# Mutating an antibody Fv against a DUF7660 protein

The starting design was an antibody Fv, modelled against a DUF7660 domain-containing protein from Bacillaceae.

Target sequence: MEIESIKSKEELISFIDNLMDDLVTNQTEWENLTLGDYLEAIKGWVEDTNSLPSNPNWTTIAKILMAGKFYE

Starting design: VH: EVQLVESGGGVVQPGRSLRLSCAASEFISSSDGMHWVRQAPGKGLEWVALIVGAEDTKYYADSVKGRFTISRDNSKNTLYLQMNSLRAEDTAVYYCARRGRVNGVWLGVLGVWGQGTTVTVSS VL: EIVMTQSPAFMSATPGDKVNISCKASQDVLDWLNWYQQKPGEAAIFIIQEASSLLPGISPRFSGSGYGTDFTLTINNIESEDAAYYFCLQIMSPQKTFGGGTKVEIK

This is the structural model for those sequences.
Amino acid sequence: MEIESIKSKEELISFIDNLMDDLVTNQTEWENLTLGDYLEAIKGWVEDTNSLPSNPNWTTIAKILMAGKFYE
Amino acid sequence: EVQLVESGGGVVQPGRSLRLSCAASEFISSSDGMHWVRQAPGKGLEWVALIVGAEDTKYYADSVKGRFTISRDNSKNTLYLQMNSLRAEDTAVYYCARRGRVNGVWLGVLGVWGQGTTVTVSS
Amino acid sequence: EIVMTQSPAFMSATPGDKVNISCKASQDVLDWLNWYQQKPGEAAIFIIQEASSLLPGISPRFSGSGYGTDFTLTINNIESEDAAYYFCLQIMSPQKTFGGGTKVEIK
């Protein structure tokens, strides 16, 4: 799912379904496999990024969730 | 402010081993990834290895897999690279890198680099 | 692993020129693409985060663009201190990969 195309609740739900499937079928591409590591990765990305808008939207949520997969 | 200092480089013969160290000036979170990056003389940058997460998950470039081992001791703020079965093509400057804060600014993945330590593998 | 292809490998520029450096990924990396500058004998410095976000303290003459597989680093009004190697890096895969680098010389 293209993150920049996520503009609605329904598209976010579909994105989360795809992310859950990816965790099962593509686990070697996940750097963060515990809940603790996933949340810390999100925190780290939010600390580092300059791409978050002042008013978060559906795309913002998808980017945060994606960052948890691979940010370190 | 985070600073990284590599050590342990030297001149060794092919087939031998070396262990590199990287000392960090700040406490290392178990989740923060730490990386080794190398650069052969006159060549580009090559990512070598990553250690990340509370369980120290490890990833390697295909060129070093099976020969190099990344590890760390968070109680000593130190990253290690154990290099076995060294080859002439492993000759390079080795840098450690991570995310960190410098002058109040967060620098993300491979944002903060050490000055490097030189490994020369020659007969 | 994701292959990052930079072009050109070398270029020569005159002060005041606008310079473009291309980076192409073998797979979609979205905007998780960083740019680094490296002067001879030194460690690289981080200049652009996530394709287009200029880091604090980096000259606004630098900019980045692109999404997915095609990315560009642009240096406007190039100056002699910009002579360096420039590298892109994808960070979306656990196996991080650099582009081959672009050496920029100033006449």
């Amino acid at each position: 799912m293209e993150i920049e195309s996520i503009k609605s609740k329904e598209e976010l739900i579909s994105f989360i379904d795809n992310l859950m499937d990816d965790l099962v079928t593509n686990q070697t591409e996940w750097e963060n496999l515990t809940l603790g590591d996933y949340l810390e990765a999100i925190k780290g990305w939010v600390e580092d990024t300059n791409s978050l808008p002042s008013n978060p939207n559906w795309t913002t949520i998808a980017k945060i969730l994606m960052a948890g997969k691979f940010y370190e | 402010e985070v600073q990284l200092v590599e050590s342990g480089g030297g001149v060794v013969q092919p087939g031998r081993s070396l262990r590199l160290s990287c000392a960090a000036s700040e406490f290392i979170s178990s989740s923060d990834g730490m990386h080794w990056v190398r650069q052969a003389p006159g060549k580009g940058l090559e990512w070598v290895a990553l250690i990340v997460g509370a369980e120290d998950t490890k990833y390697y470039a295909d060129s070093v897999k099976g020969r190099f081992t990344i590890s760390r001791d968070n109680s000593k703020n130190t990253l290690y690279l154990q290099m076995n079965s060294l080859r002439a093509e492993d000759t390079a400057v080795y840098y450690c890198a991570r995310r960190g804060r410098v002058n109040g600014v967060w620098l993300g993945v491979l944002g903060v680099w050490g000055q490097g330590t030189t490994v020369t593998v020659s007969s | 692993e994701i292959v990052m292809t930079q072009s050109p490998a070398f270029m020569s520029a005159t002060p005041g020129d606008k310079v473009n450096i291309s980076c192409k990924a073998s797979q979609d990396v979205l905007d998780w693409l960083n740019w680094y500058q490296q002067k001879p004998g030194e460690a690289a410095i981080f200049i652009i985060q996530e394709a287009s976000s200029l880091l604090p303290g980096i000259s606004p003459r630098f900019s980045g663009s692109g999404y997915g597989t095609d990315f560009t680093l642009t240096i406007n009004n190039i100056e002699s201190e910009d002579a360096a190697y420039y590298f892109c890096l994808q960070i979306m895969s656990p196996q991080k990969t650099f582009g081959g680098g672009t050496k920029v010389e100033i006449k």

All structures and binding outcomes here were computed, not measured. Numbering runs sequentially along each chain, and binder residues are labelled heavy or light.

The Fv sat on a largely acidic surface. Heavy CDR-H3 lay against the target helix bearing Gly44, Glu47 and Asp48, while both chains surrounded the target's last residue, Glu72. Light CDR-L1 covered target Ile3, Met66 and Phe70, CDR-L2 met target Trp45, and CDR-L3 reached the loop holding target Glu29 and Glu31. Each variant was compared with its parent, the best design up to that point.

## 1. Heavy G108Q and light K96E

This pair was predicted to be severely damaging, and the variant could not be placed reliably. Heavy Gly108 in CDR-H3 had only grazed the target, but light Lys96 in CDR-L3 had formed salt bridges with target Glu31 and Glu72. Reversing that charge probably introduced repulsion, although glutamine may also have strained the heavy loop.

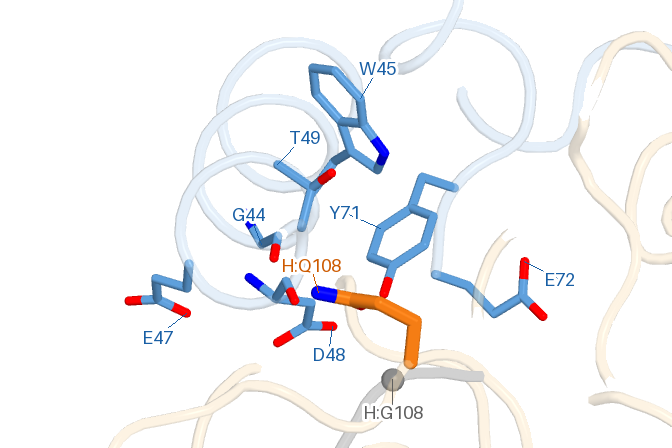
Heavy G108Q laid onto the parent's pose near target Asp48 and Tyr71, with the old side chain gray, the new one orange and target residues blue. Each close-up shows one of several predicted models, with close polar atoms joined by dashes; the description keeps to bonds found in a majority of the models.

## 2. Heavy R99W and light W32E

Predicted binding was far weaker, with no dependable pose. Heavy Arg99 in CDR-H3 had paired with target Glu47 and Asp48 and hydrogen-bonded to the target's Gly44 backbone. Light Trp32 in CDR-L1 had rested on target Met66 and Phe70. Losing the positive charge and putting an acid on a hydrophobic patch could both have contributed.

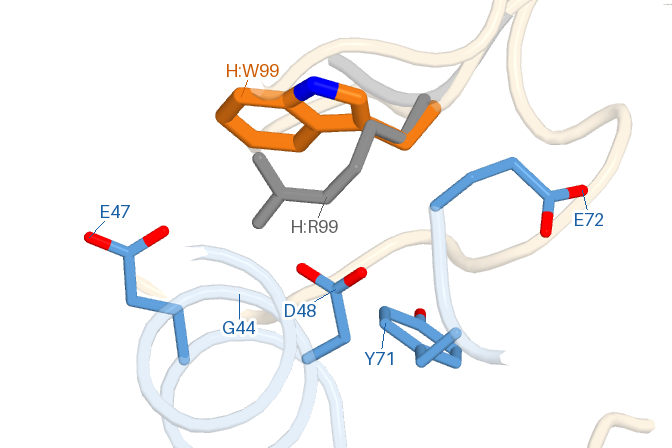
Heavy R99W laid onto the parent's pose near target Gly44, Glu47 and Asp48.

## 3. Heavy R99I and heavy L107S

These CDR-H3 mutations were predicted to be highly damaging and left the pose uncertain. Heavy Leu107 had scarcely reached target Asp48. Suspicion therefore fell on heavy Arg99, whose salt bridges isoleucine cannot make, though serine might have altered the loop.

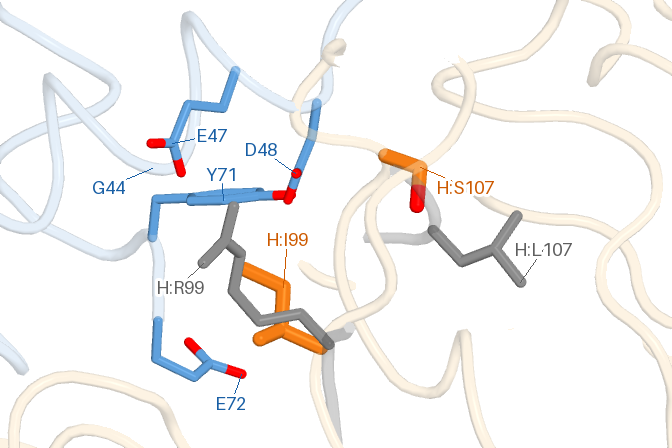
Heavy R99I and L107S laid onto the parent's pose near target Glu47 and Asp48.

## 4. Light L55I

The swap was predicted to be tolerated, with no real gain. Light Leu55 in CDR-L2 had brushed target Asn50, and isoleucine made no lasting contact. Little seemed to depend on this peripheral touch, and the parent was retained.

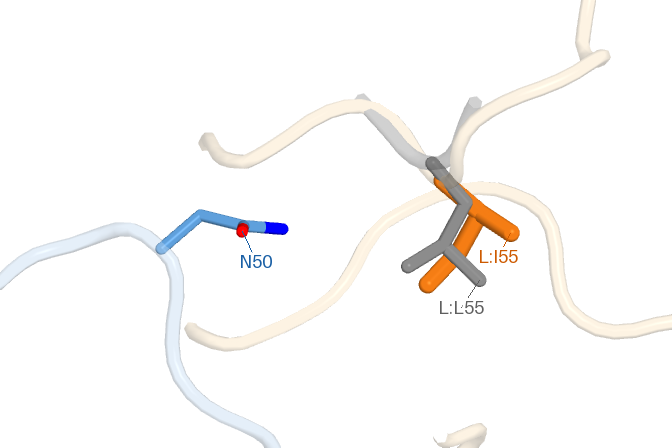
Light L55I beside target Asn50.

## 5. Heavy Y59E and heavy R99Y

Predicted binding fell sharply, and no trustworthy pose emerged. Heavy Tyr59 in CDR-H2 had hydrogen-bonded to the target's Trp30 backbone and leaned on target Glu31. Adding an acid there while removing heavy Arg99 made the binder more negative, plausibly a poor match for this surface.

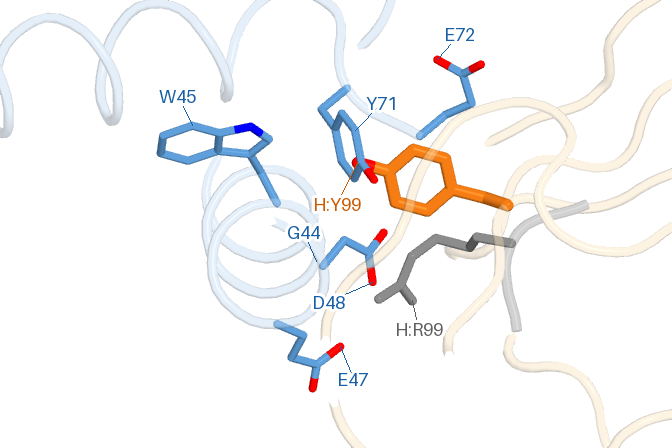
Heavy R99Y laid onto the parent's pose near target Glu47, Asp48 and Glu72.

## 6. Heavy V109H

Histidine at this CDR-H3 position was predicted to be damaging. Like valine, it lay against target Tyr71 and Glu72, and it even added a hydrogen bond to the latter. The contacts did not explain the loss; perhaps the larger, polar ring was costly to bury.

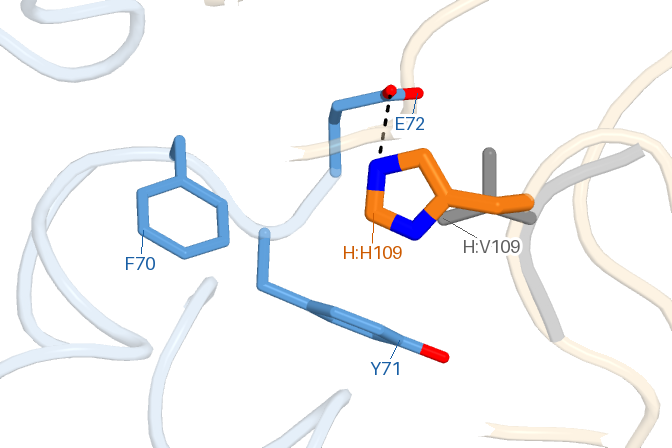
Heavy V109H beside target Tyr71 and Glu72.

## 7. Heavy W106R

This mutation was predicted to be advantageous. Heavy Trp106 in CDR-H3 had lain across target Glu47 and Asp48 without offsetting their charge. Arginine kept that packing and formed salt bridges with both, which likely explained the gain. The variant became the parent.

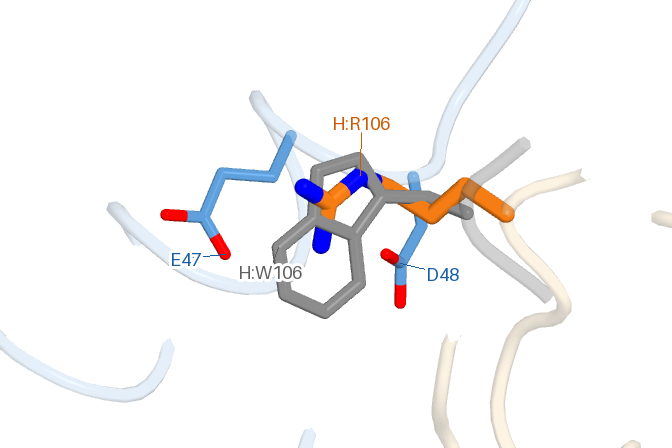
Heavy W106R beside target Glu47 and Asp48.

## 8. Light L30F and light P94V

Predicted binding was essentially unchanged, so neither mutation was kept. In CDR-L1, phenylalanine extended leucine's contact with target Ile3 to target Met1 and Glu2. In CDR-L3, valine gave up proline's packing on target Glu31 but made a backbone hydrogen bond to target Glu29, while light Ser93 lost its own. Gains and losses may have cancelled.

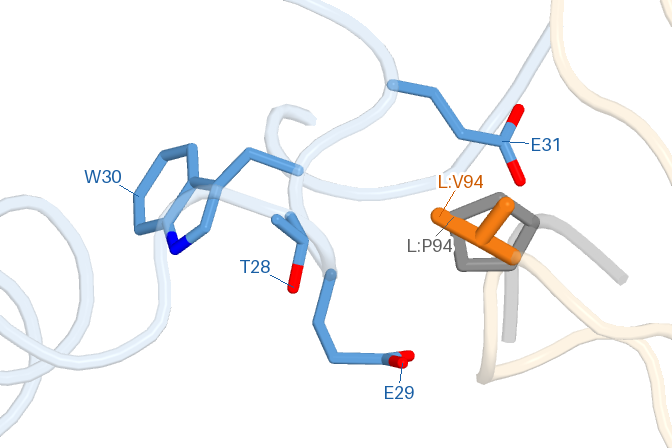
Light P94V beside target Glu29 and Glu31.

## 9. Heavy L50M and light W32F

Together these gave stronger predicted binding, and both were carried forward. Heavy Met50 in CDR-H2 kept leucine's contact with target Glu31 but released target Glu72. Light Phe32 held tryptophan's contacts with target Trp45 and Phe70, trading target Ala67 for Lys63. A smaller ring and a more flexible chain may have fitted better, but their effects could not be separated.

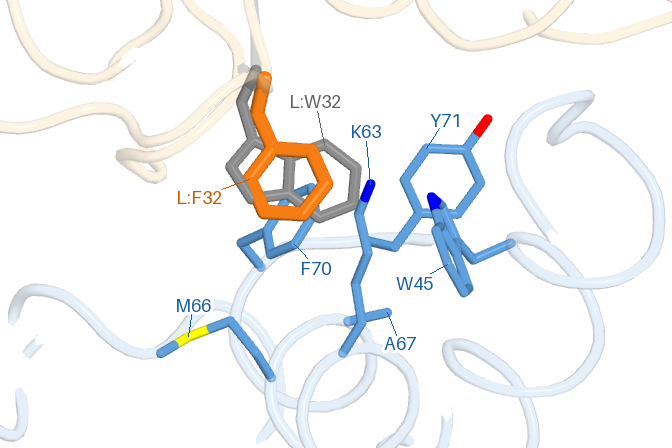
Light W32F among target Trp45, Lys63, Ala67 and Phe70.

## 10. Light P94D

Aspartate was predicted to be severely damaging. Proline had nestled against target Glu29 and Glu31, whereas aspartate hardly reached them, and the hydrogen bond from light Ser93 to target Glu29 disappeared. Since valine had been tolerated in variant 8, repulsion between acids was a likelier cause than losing proline's ring.

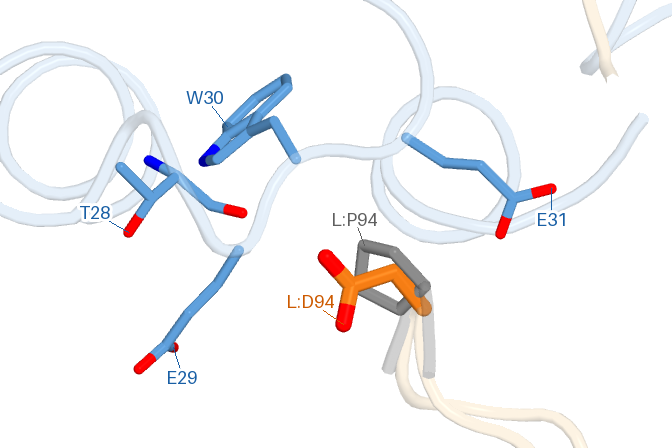
Light P94D beside target Glu29 and Glu31.

## 11. Light E50A and light P94L

Predicted binding was weaker, and the pose shifted. Light Glu50 in CDR-L2 had hydrogen-bonded to target Trp45, Thr49 and Ser51, while alanine merely touched target Asp48. Light Leu94 preserved proline's contacts, so the lost hydrogen bonds were the more probable cause.

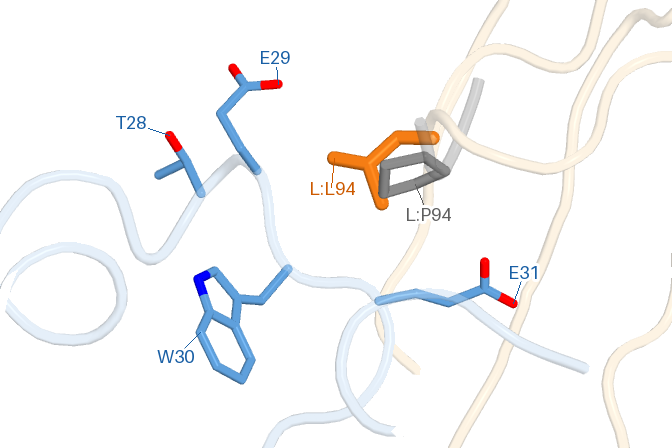
Light P94L beside target Glu29 and Glu31.

## 12. Heavy R106Y and light D31L

The combination was predicted to be damaging. Heavy Tyr106 still covered target Glu47 and Asp48 but made no salt bridges. In CDR-L1, leucine removed light Asp31's salt bridge to target Lys63, along with its unfavorable closeness to target Glu4. Lost charge pairing at either site could account for the result.

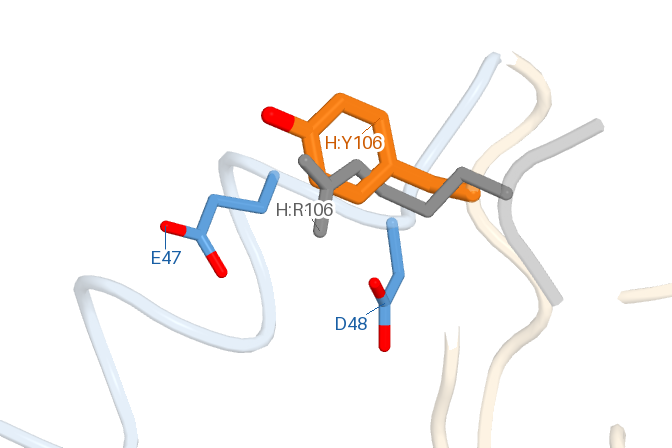
Heavy R106Y beside target Glu47 and Asp48.

## 13. Heavy L107F and heavy V109G

Predicted binding became much weaker. Heavy Phe107, like leucine, only skimmed the target. Heavy Gly109 lost valine's packing on target Tyr71 and Glu72 and its backbone hydrogen bond to the former, while heavy Arg99 let go of target Gly44. Glycine may have loosened CDR-H3, though phenylalanine could share responsibility.

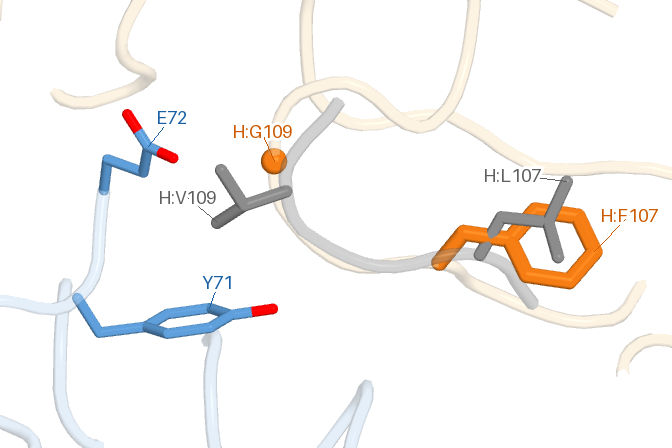
Heavy V109G and L107F near target Tyr71 and Glu72.

## 14. Heavy V109A and light S93N

This pair was predicted to be tolerated, offered no advantage and was set aside. Heavy Ala109 retained valine's packing and backbone hydrogen bond, suggesting that a methyl group sufficed. Light Asn93 lost serine's hydrogen bond to target Glu29 at little apparent cost.

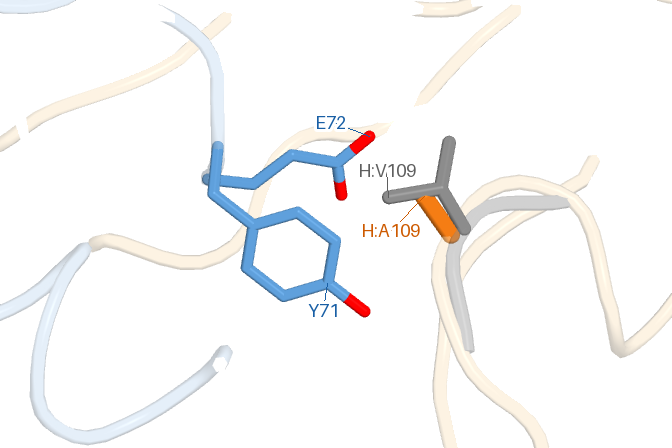
Heavy V109A beside target Tyr71 and Glu72.

## 15. Heavy D32Y and heavy G33N

These CDR-H1 mutations weakened predicted binding. Heavy Asp32 had been marginal at the interface, and tyrosine found no stable partner. Heavy Asn33 replaced glycine's backbone hydrogen bond to target Glu72 with bonds to target Glu31 and Glu72, but heavy Val52 lost its contact with the latter. The added side chain may have crowded its neighbors.

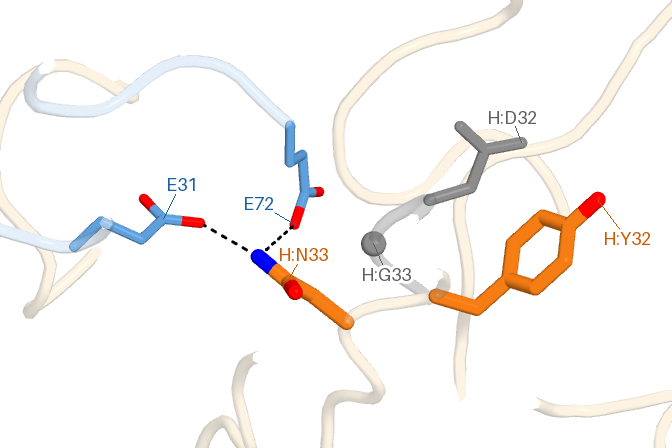
Heavy G33N and D32Y near target Glu31 and Glu72.

## 16. Heavy V52K and light Q49L

The pair was predicted to be advantageous and became the parent. Heavy Lys52 in CDR-H2 kept valine's contact with target Glu72 and added a hydrogen bond to target Asn32. In the framework, light Leu49 packed against target Asp48, whose backbone glutamine had hydrogen-bonded. Heavy Arg99 left target Gly44 and paired with target Glu40, and heavy Arg101 paired with target Glu47. Extra positive charge plausibly helped, but neither mutation was tested alone.

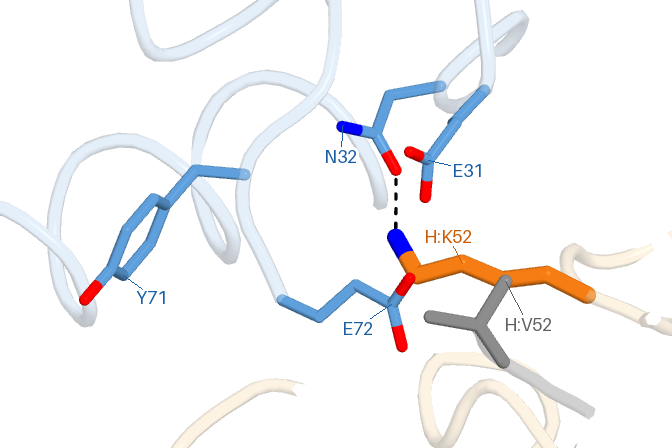
Heavy V52K near target Glu31, Asn32 and Glu72.

## 17. Heavy G33M and light E50D

Predicted binding dropped steeply. Heavy Met33 pressed on target Glu31 and Glu72, where glycine had made little contact, and heavy Lys52 lost its hold on the latter. The shorter light Asp50 still bonded to target Trp45 but no longer to target Thr49. Crowding, lost reach or both may have been responsible.

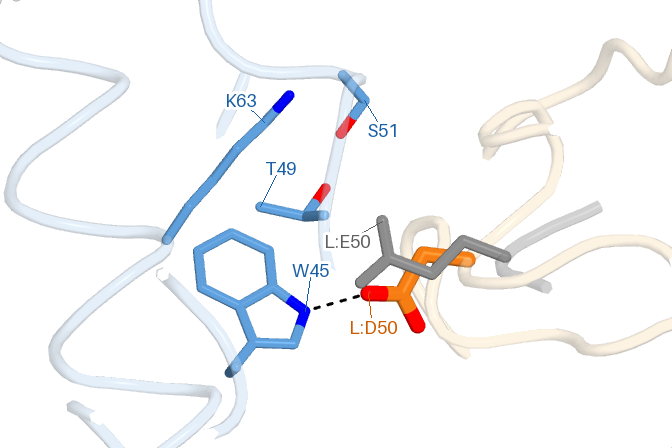
Light E50D near target Trp45, Thr49 and Ser51.

## 18. Heavy M50Q and heavy R99Y

This variant was predicted to be damaging. Heavy Gln50 exchanged methionine's packing on target Glu31 for a hydrogen bond. Heavy Tyr99 bonded to target Asp48 and lay on target Tyr71 and Glu72, but arginine's salt bridge to target Glu40 was gone. The new neutral contacts apparently did not compensate.

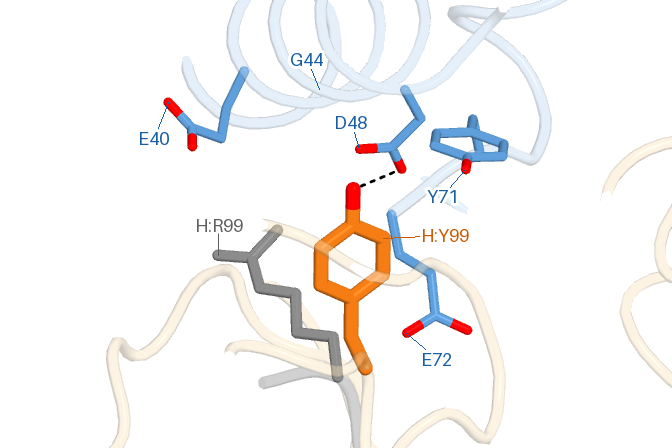
Heavy R99Y among target Glu40, Asp48, Tyr71 and Glu72.

## What the predictions favor for this target

The best design was variant 16, carrying heavy L50M, V52K and W106R with light W32F and Q49L. Its predicted binding was far stronger than the start's, and its interface was modelled with confidence.

Final design: VH: EVQLVESGGGVVQPGRSLRLSCAASEFISSSDGMHWVRQAPGKGLEWVAMIKGAEDTKYYADSVKGRFTISRDNSKNTLYLQMNSLRAEDTAVYYCARRGRVNGVRLGVLGVWGQGTTVTVSS VL: EIVMTQSPAFMSATPGDKVNISCKASQDVLDFLNWYQQKPGEAAIFIILEASSLLPGISPRFSGSGYGTDFTLTINNIESEDAAYYFCLQIMSPQKTFGGGTKVEIK

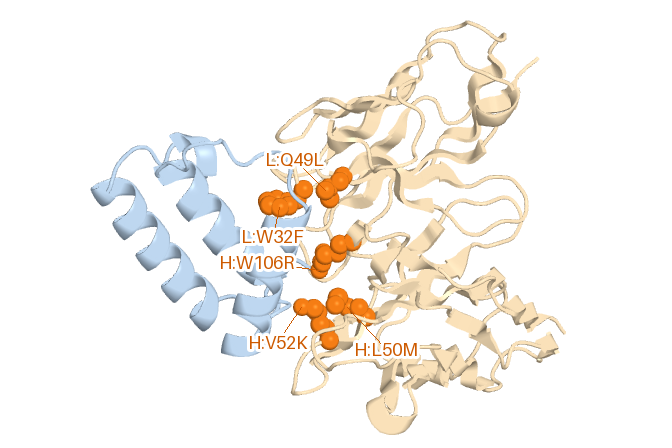
The final complex, with the target pale blue, the binder pale orange and side chains that differ from the start as orange spheres.

Above all, the predictions favored positive charge facing the target's acids: arginines at heavy 99, 101 and 106 for target Glu40, Glu47 and Asp48, and lysines at heavy 52 and light 96 near target Glu72 and Glu31. Only heavy Arg106 showed its benefit in isolation, but every variant lacking heavy Arg99 fared worse.

Elsewhere, the favored design had phenylalanine at light 32 against target Phe70, glutamate at light 50 reaching target Trp45 and Thr49, and aspartate at light 31 opposite target Lys63. Around target Glu72, small residues were preferred: glycine at heavy 33 and valine or alanine at heavy 109.

The predictions argued against acids facing the target's Glu29–Glu31 loop and against histidine at heavy 109. Less certainly, because those mutations came in pairs, they also disfavored glycine at heavy 109, added bulk at heavy 33 and a shorter side chain at light 50.